Mutations in a minibinder designed against an ASCH domain-containing protein

The target was an ASCH domain-containing protein from Bacteroidota.

Target sequence: MKALSIKQPWASLIAHGIKNIENRTWKTNFRGRIYLHASAKDAGALYELLNQKQIEVMSFHWTAAPPFPDRPVSAIIGEVDIIDCVINHPSIWAEITEIKGKTIEGELMYAHKPIYNWVLANPVLYDKPILNIKGKLSFWEPIPNQNCMSCDKKFFGQDAQYCCSGNECGCMGQPVEPVVCSEECYNKLFNR

Starting binder sequence: MLNVDVKVKYGSEVEYIRFYVDIDSDDPEEVQNIIGSIIELIEDDLGDIELSYKYNPESKELEIDLIITEEQIEEFEEVMEELEEYGYVSIQ

A model of the two together, with the target as the first chain:
């Protein structure tokens, strides 16, 4: 399954089902499920990024302060579907392309490079983000970063245990031992 | 894998920059997506700048030309760092 790197706080807003648009300056024909990857660099301060209408919608969905107390970066935080790619979608989350006029054939002329609104659906936020995943440009396929001590398969450490987010002690973002891919594999190590 | 060569030519108040990215793909749609992503990254960090590019499908080389101000040199360095962080270039 492919991933897409998205700056915080946009990645979290999408995963929580608050934001239903990803704004890009490039068109995509891709339709399907993606991992939501929160990139290393964020877009800036949440309340400086949002207009008044967006703040009202966010506050309706998220009444605790501060919103998103944990906003992981360099992590796969969930999944979402890309279902469409359009210009000037009616969502409050859609960045708007200014219309200059029309061609003789009746096609729209834009005042600047189009901003494409990728329409998103069926968001899922993971209970445990997959930490310490470097992003890439465009759509990319994540490589599993853990080896199960029981079955030796490569897996994402979503089900592994961590002592911290990776920056607070000497763990370097590695899971605590035993590193296993499932409860079944845990039980096999201990003959349960 | 993306490789980046930087060639910088200094002026008094503007900097002319040309660099190259190798796009390791034979899929024209994937190539367009990667090019779009690179240009988007540059525009996000540098704003509305004079930018041109051309892609050679035989060599798989993307040539990018920028005109930036001296005040934007630090932001340009951040662009190069982000391109490296997205992981297509081995540092020598």
């Amino acid at each position: 399954m492919k991933a897409l790197s998205i700056k915080q706080p946009w990645a979290s807003l999408i995963a929580h089902g608050i934001k239903n648009i990803e704004n890009r300056t490039w068109k995509t024909n891709f339709r399907g499920r993606i991992y939501l990857h929160a990139s290393a660099k964020d877009a800036g301060a949440l309340y400086e990024l949002l207009n008044q209408k967006q703040i009202e919608v966010m506050s309706f969905h998220w009444t605790a302060a501060p919103p998103f107390p944990d906003r992981p970066v360099s992590a796969i935080i969930g999944e979402v579907d890309i279902i469409d790619c359009v210009i000037n979608h009616p969502s409050i989350w859609a960045e708007i392309t200014e219309i200059k006029g029309k061609t003789i054939e009746g096609e729209l002329m834009y005042a600047h490079k189009p901003i494409y609104n990728w329409v998103l659906a069926n968001p899922v936020l993971y209970d445990k983000p997959i930490l310490n995943i470097k992003g890439k440009l465009s759509f990319w396929e994540p490589i599993p970063n853990q080896n199960c001590m029981s079955c030796d398969k490569k897996f994402f450490g979503q089900d592994a245990q961590y002592c911290c987010s990776g920056n607070e002690c000497g763990c370097m973002g590695q899971p605590v031992e035993p590193v296993v891919c499932s409860e079944e594999c845990y039980n096999k190590l201990f003959n349960r | 894998m993306l490789n980046v060569d930087v060639k910088v030519k200094y002026g008094s108040e503007v900097e002319y920059i040309r660099f190259y990215v190798d796009i390791d793909s034979d899929d024209p749609e994937e190539v367009q997506n990667i090019i779009g992503s690179i240009i988007e990254l540059i525009e996000d960090d540098l704003g509305d700048i004079e930018l041109s590019y051309k892609y050679n499908p035989e060599s798989k080389e993307l040539e990018i030309d920028l005109i930036i101000t001296e005040e934007q040199i630090e932001e340009f360095e951040e662009v190069m760092e982000e391109l490296e962080e997205y992981g297509y270039v081995s540092i020598q």

All structures and binding changes described here are computational predictions, and none was measured in the laboratory.

Round 1 introduced N33D into the binder's first helix, and computed binding went up sharply. Asn33 had only rested against target Trp26. Asp33 kept that contact, added one with target Phe139 and formed a hydrogen bond to target Thr28. Nearby, binder Glu30 gained a salt bridge to target Lys2, binder Ser37 shifted from target Leu137 to Trp26, and binder Ile38 lost contact with Leu137. Aspartate is almost the same size as asparagine, so the gain probably came from its carboxylate, a good hydrogen bond acceptor whose charge suits a lysine-rich surface. This design became the baseline.

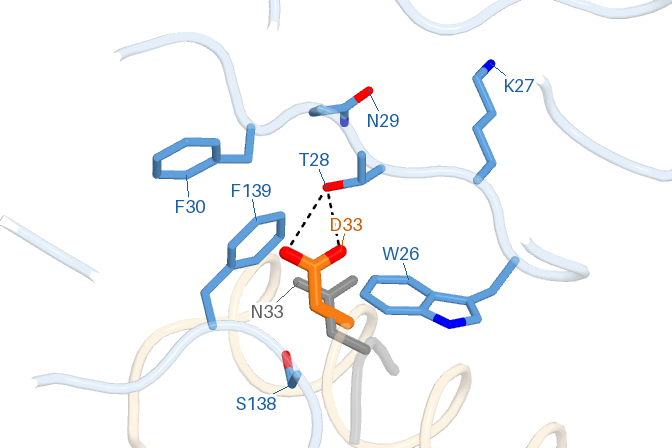
N33D beside target Trp26, Thr28 and Phe139, with the old side chain in gray, the new one in orange and target residues in blue. Only one of the repeated predictions is pictured each time, with dashes for its possible hydrogen bonds; the discussion ignores those that don't recur across predictions.

In round 2, E40D/E85Y brought computed binding down by a large margin. Glu40, in the first helix, had formed a salt bridge with target Arg24 and hydrogen bonds with target Thr25 and Trp26. The shorter Asp40 still touched Thr25 and Trp26 and kept a hydrogen bond to Thr25, but no longer reached the arginine. In the second helix, Tyr85 replaced a salt bridge to target Lys134 with packing and a hydrogen bond from its own backbone. Each mutation thus removed a charge pair, and their separate costs could not be determined. Neither was kept.

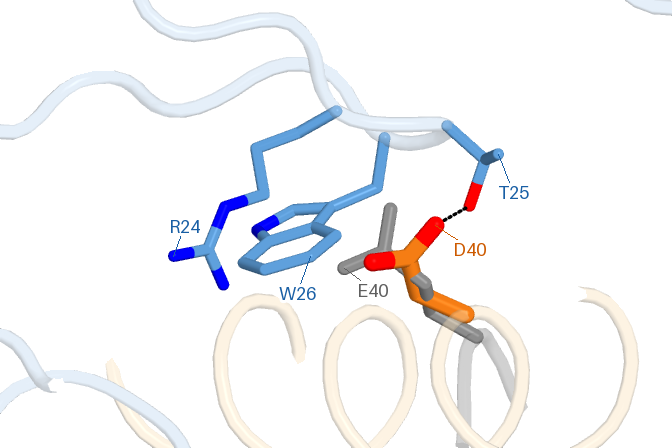
E40D with target Arg24, Thr25 and Trp26.

Round 3 tested E30K/E82K, for which computed binding went down steeply. Glu30 in the first helix had paired with target Lys2, and Glu82 in the second with target Lys41. The mutations placed a positive charge beside each of these lysines. Turning attraction into repulsion at both sites was the likely cause, although one may have mattered more than the other. The baseline was retained.

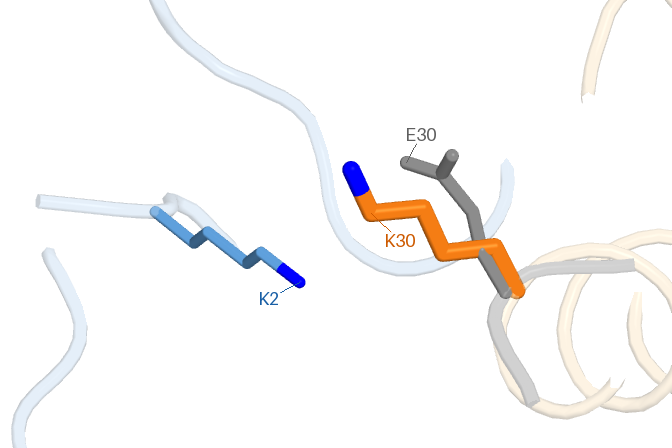
E30K with target Lys2.

With D33S in round 4, computed binding again went far down. Ser33 still touched target Trp26 but lost the hydrogen bond to Thr28 and the contact with Phe139, and the salt bridge between binder Glu30 and target Lys2 also disappeared. Serine is polar, but it was probably too short, and lacked the charge, to stand in for aspartate. Asp33 was kept.

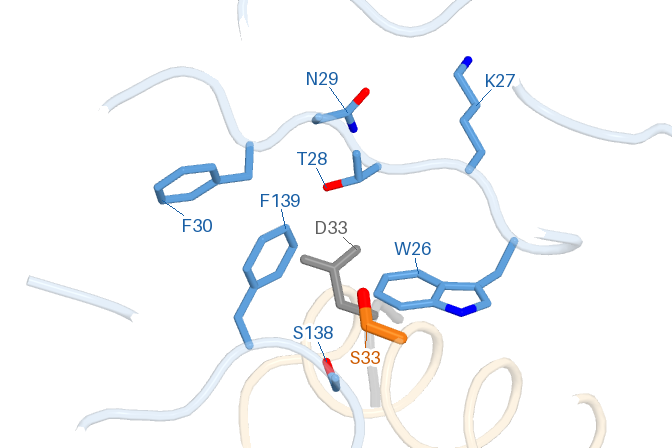
D33S with target Trp26, Thr28 and Phe139.

Round 5 placed an aromatic ring at the same position with D33F, and computed binding dropped heavily. The binder could no longer be positioned reliably on the target, so no contacts could be assigned to Phe33. Target Trp26 and Phe139 might seem to invite a hydrophobic partner, but phenylalanine is bulky, uncharged and unable to hydrogen bond to Thr28 through its side chain. The mutation was discarded.

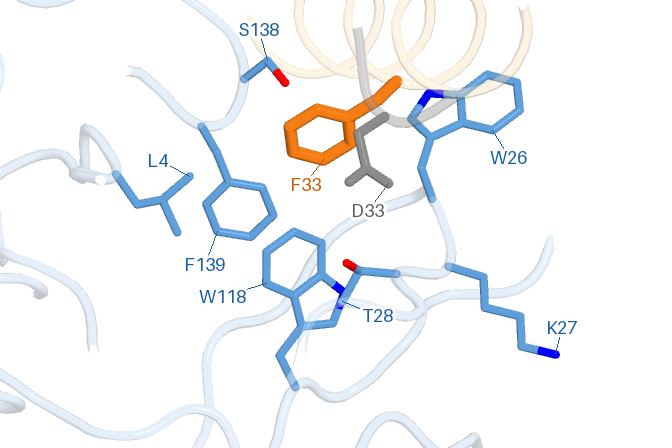
D33F with target Trp26, Lys27, Thr28 and Phe139.

Round 6 combined S37A/Y88P and left computed binding essentially unchanged. Ser37, one helical turn from Asp33, had lain against target Trp26 and Ser138. Ala37 preserved those contacts and also touched target Leu137. In the loop after the second helix, Pro88 gave up the contact that Tyr88 had made with Leu137. Binder Tyr86 also stopped packing against that leucine and instead formed a hydrogen bond with it, backbone to backbone. These gains and losses may have balanced, and the baseline stayed as it was.

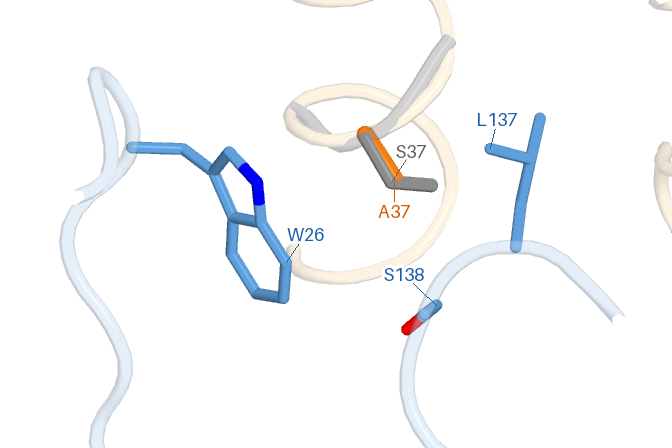
S37A with target Trp26, Leu137 and Ser138.

S37A was tested alone in round 7, and computed binding held steady. Ala37 again added target Leu137 to the serine's contacts with Trp26 and Ser138. The serine hydroxyl therefore seemed dispensable, and comparison with the previous round suggested that Y88P had cost little in that background. Ser37 remained in the baseline.

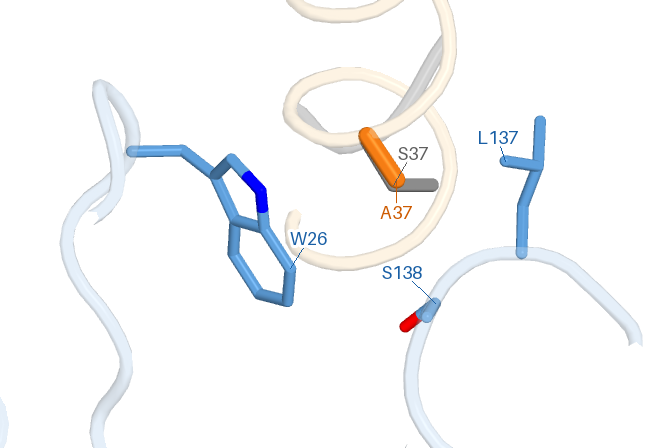
S37A as a single mutation, with target Trp26, Leu137 and Ser138.

In round 8, S37Y sent computed binding sharply down. Whereas serine had fitted against target Trp26 and Ser138, the tyrosine variant had no dependable predicted binding arrangement. Given that alanine was tolerated, the simplest inference was that the first helix lies too close to the target here to accommodate a ring. The mutation was not carried forward.

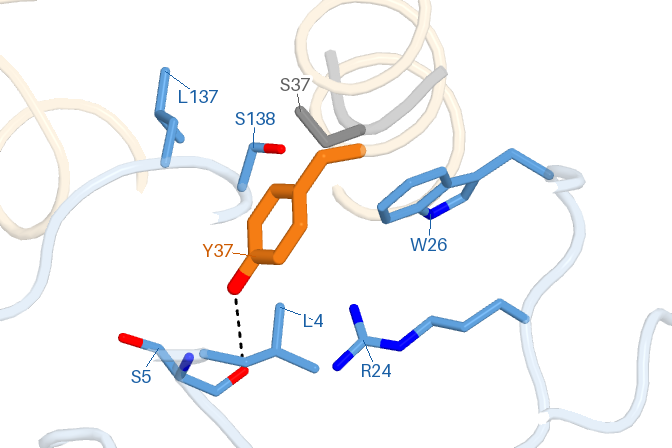
S37Y with target Arg24, Trp26, Leu137 and Ser138.

Round 9 changed both of these first-helix positions with D33I/S37H, and computed binding went down greatly. The placement of the binder was too uncertain to describe new contacts. Isoleucine removed the carboxylate that had bonded to target Thr28, while histidine added bulk next to target Trp26 and Ser138. Either could have been sufficient to cause the loss, and both were dropped.

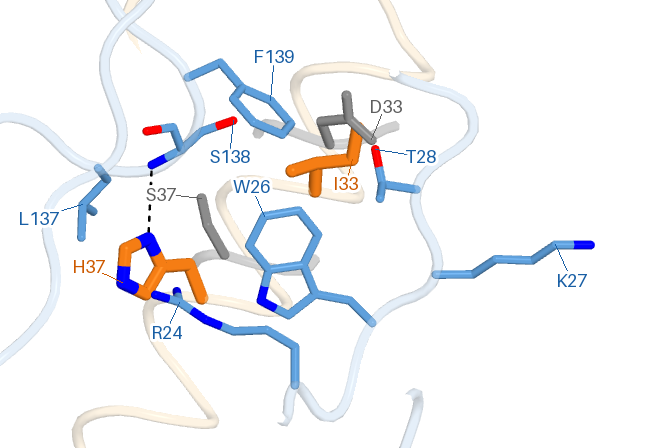
D33I/S37H with target Trp26, Thr28, Leu137, Ser138 and Phe139.

For D33H/S37W in round 10, the result was another large fall in computed binding. Once more, no trustworthy model of the complex emerged. Two rings now replaced the compact side chains that had flanked target Trp26, and the negative charge at binder position 33 was gone. Crowding was a plausible explanation, though it could not be separated from the loss of charge. The baseline did not change.

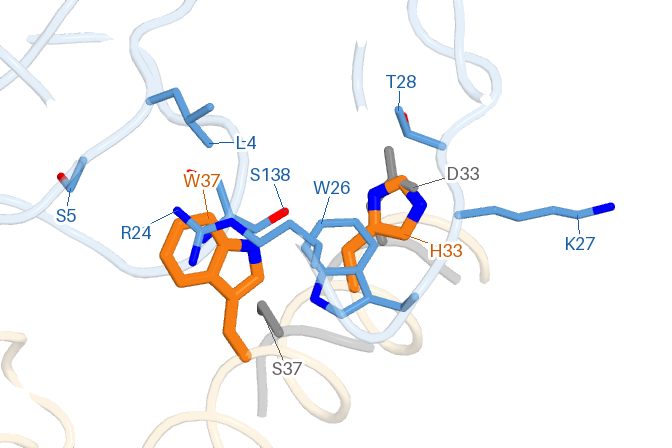
D33H/S37W with target Arg24, Trp26, Thr28 and Ser138.

Round 11 introduced E43W/E85D, and computed binding stayed about level. Glu43, in the first helix, had formed a salt bridge with target Lys113. Trp43 instead lay against that lysine and target Thr25, while binder Asp48 took over the salt bridge. The shorter Asp85 lost the charge pair with target Lys134 and only grazed it. New packing and the substitute salt bridge may have offset the losses, or these original pairs may have contributed little. Neither mutation was adopted.

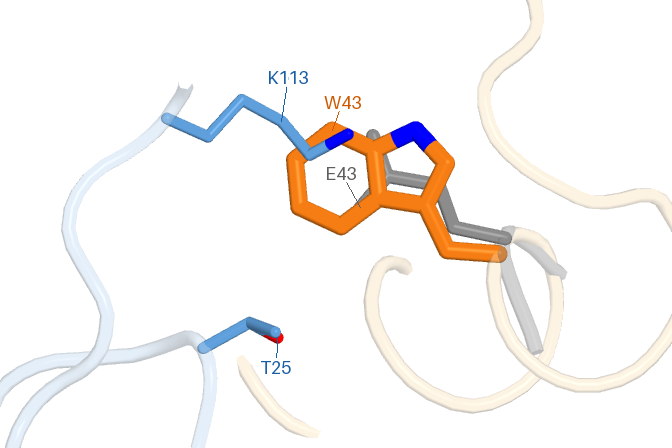
E43W with target Thr25 and Lys113.

In round 12, computed binding went down substantially with D33H/Y88L. His33 reproduced the aspartate's contacts with target Trp26 and Phe139 and its hydrogen bond to Thr28, and Leu88 touched target Leu137 as the tyrosine had. Elsewhere, however, the salt bridges from binder Glu30 to target Lys2 and from binder Glu43 to target Lys113 were lost, as was the contact of binder Ser37 with target Trp26. The histidine was the likelier cause, since position 88 had tolerated proline alongside S37A, but it was not tested alone. The result suggested that a hydrogen bond to Thr28 was insufficient without the aspartate's charge and compact shape. Both mutations were discarded.

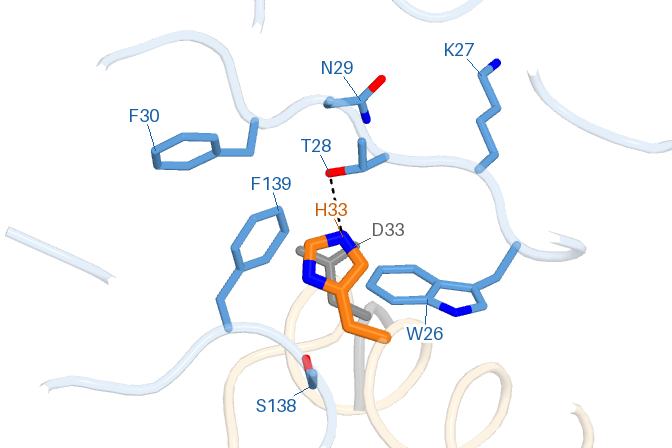
D33H with target Trp26, Thr28 and Phe139.

Round 13 tested I39V in the first helix, with no appreciable change in computed binding. Ile39 had made only marginal contact with target Lys113, and the same was true of Val39. Binder Ser37 gained a contact with target Leu137, to no evident benefit. Removing one carbon at the edge of the interface apparently mattered little, and Ile39 was retained.

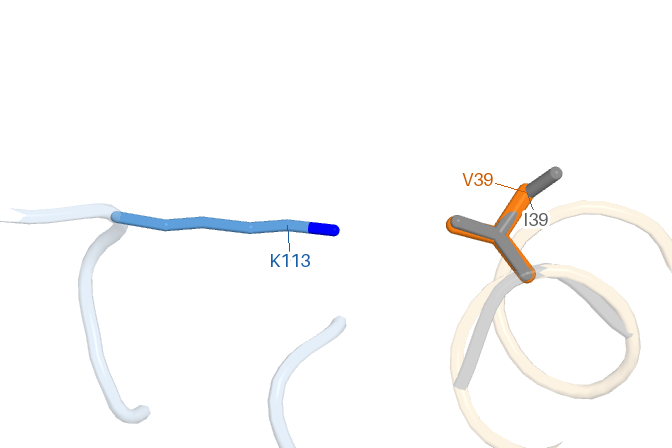
I39V with target Lys113.

With Y53H/Y86E in round 14, computed binding went up. Position 53, in the binder's third strand, had no persistent target contact as either tyrosine or histidine. In the second helix, Tyr86 had lain along target Gly135, Lys136 and Leu137. Glu86 kept the contacts with Lys136 and Leu137 and added a hydrogen bond to the Leu137 backbone. Target Trp26 meanwhile lost its packing with binder Asp33 and its hydrogen bond with binder Glu40. The new backbone bond and an extra negative charge near the target's lysines offered a plausible explanation, but an indirect contribution from His53 could not be excluded. Both mutations entered the baseline.

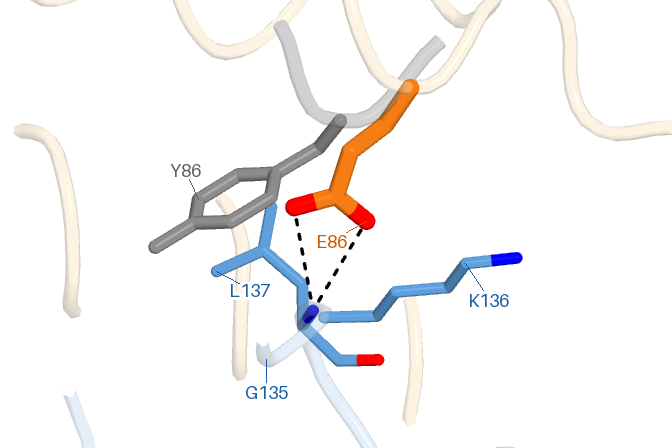
Y86E with target Gly135, Lys136 and Leu137.

Round 15 applied V6I/G87V to this new baseline, and computed binding went down. Neither position 6, in the binder's first strand, nor position 87, in the loop after the second helix, made lasting contact with the target before or after mutation. Binder Tyr88 lost its contact with target Leu137, while binder Asp33 regained packing against target Trp26. Valine may have restricted a turn that relied on glycine's flexibility, but the contacts did not establish a cause, and V6I may also have contributed. Neither mutation was kept.

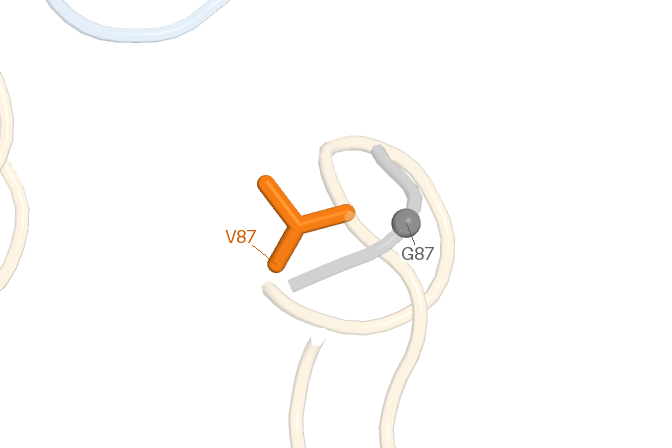
G87V, with no target residue near enough to be drawn.

The best design overall was that of round 14, carrying N33D/Y53H/Y86E. Its computed binding was far above that of the starting binder, and its interface was predicted with confidence.

Final binder sequence: MLNVDVKVKYGSEVEYIRFYVDIDSDDPEEVQDIIGSIIELIEDDLGDIELSHKYNPESKELEIDLIITEEQIEEFEEVMEELEEEGYVSIQ

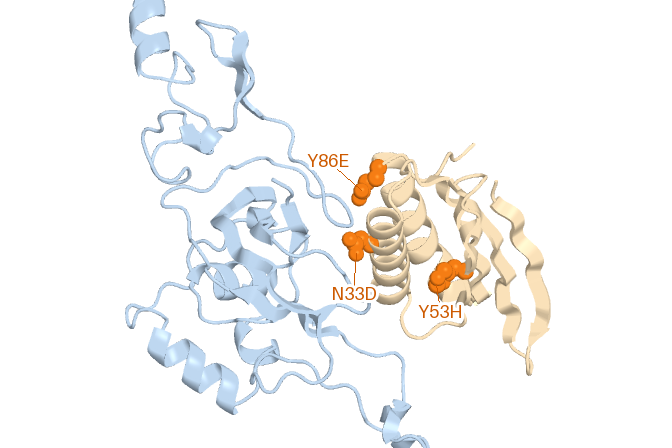
The final complex, with the target in pale blue, the binder in pale orange and the side chains that differ from the start as orange spheres.

Taken together, the predictions favored an acidic binder face with compact side chains around target Trp26. The clearest preference was for aspartate at binder position 33, which in the final model hydrogen bonded to target Trp26 and Thr28 and touched Phe139. Every uncharged alternative tried there, alone or with another mutation, gave much lower computed binding. Binder position 37 suited serine or alanine, small enough to fit against target Trp26, Leu137 and Ser138. Glutamate was favored at binder position 40, where it reached target Arg24 and Thr25, at positions 30 and 82, opposite target Lys2 and Lys41, and at position 86, where it bonded to the backbone of target Leu137, although the evidence for each came from paired mutations. Binder Leu41 and Tyr88 supplied hydrophobic contact with target Leu137, and binder positions 39, 43, 85 and 88 appeared comparatively tolerant. The predictions argued against losing the charge at binder position 33, placing rings at position 37 and setting lysines opposite the target's own, and, less firmly, against shortening Glu40 or replacing Gly87.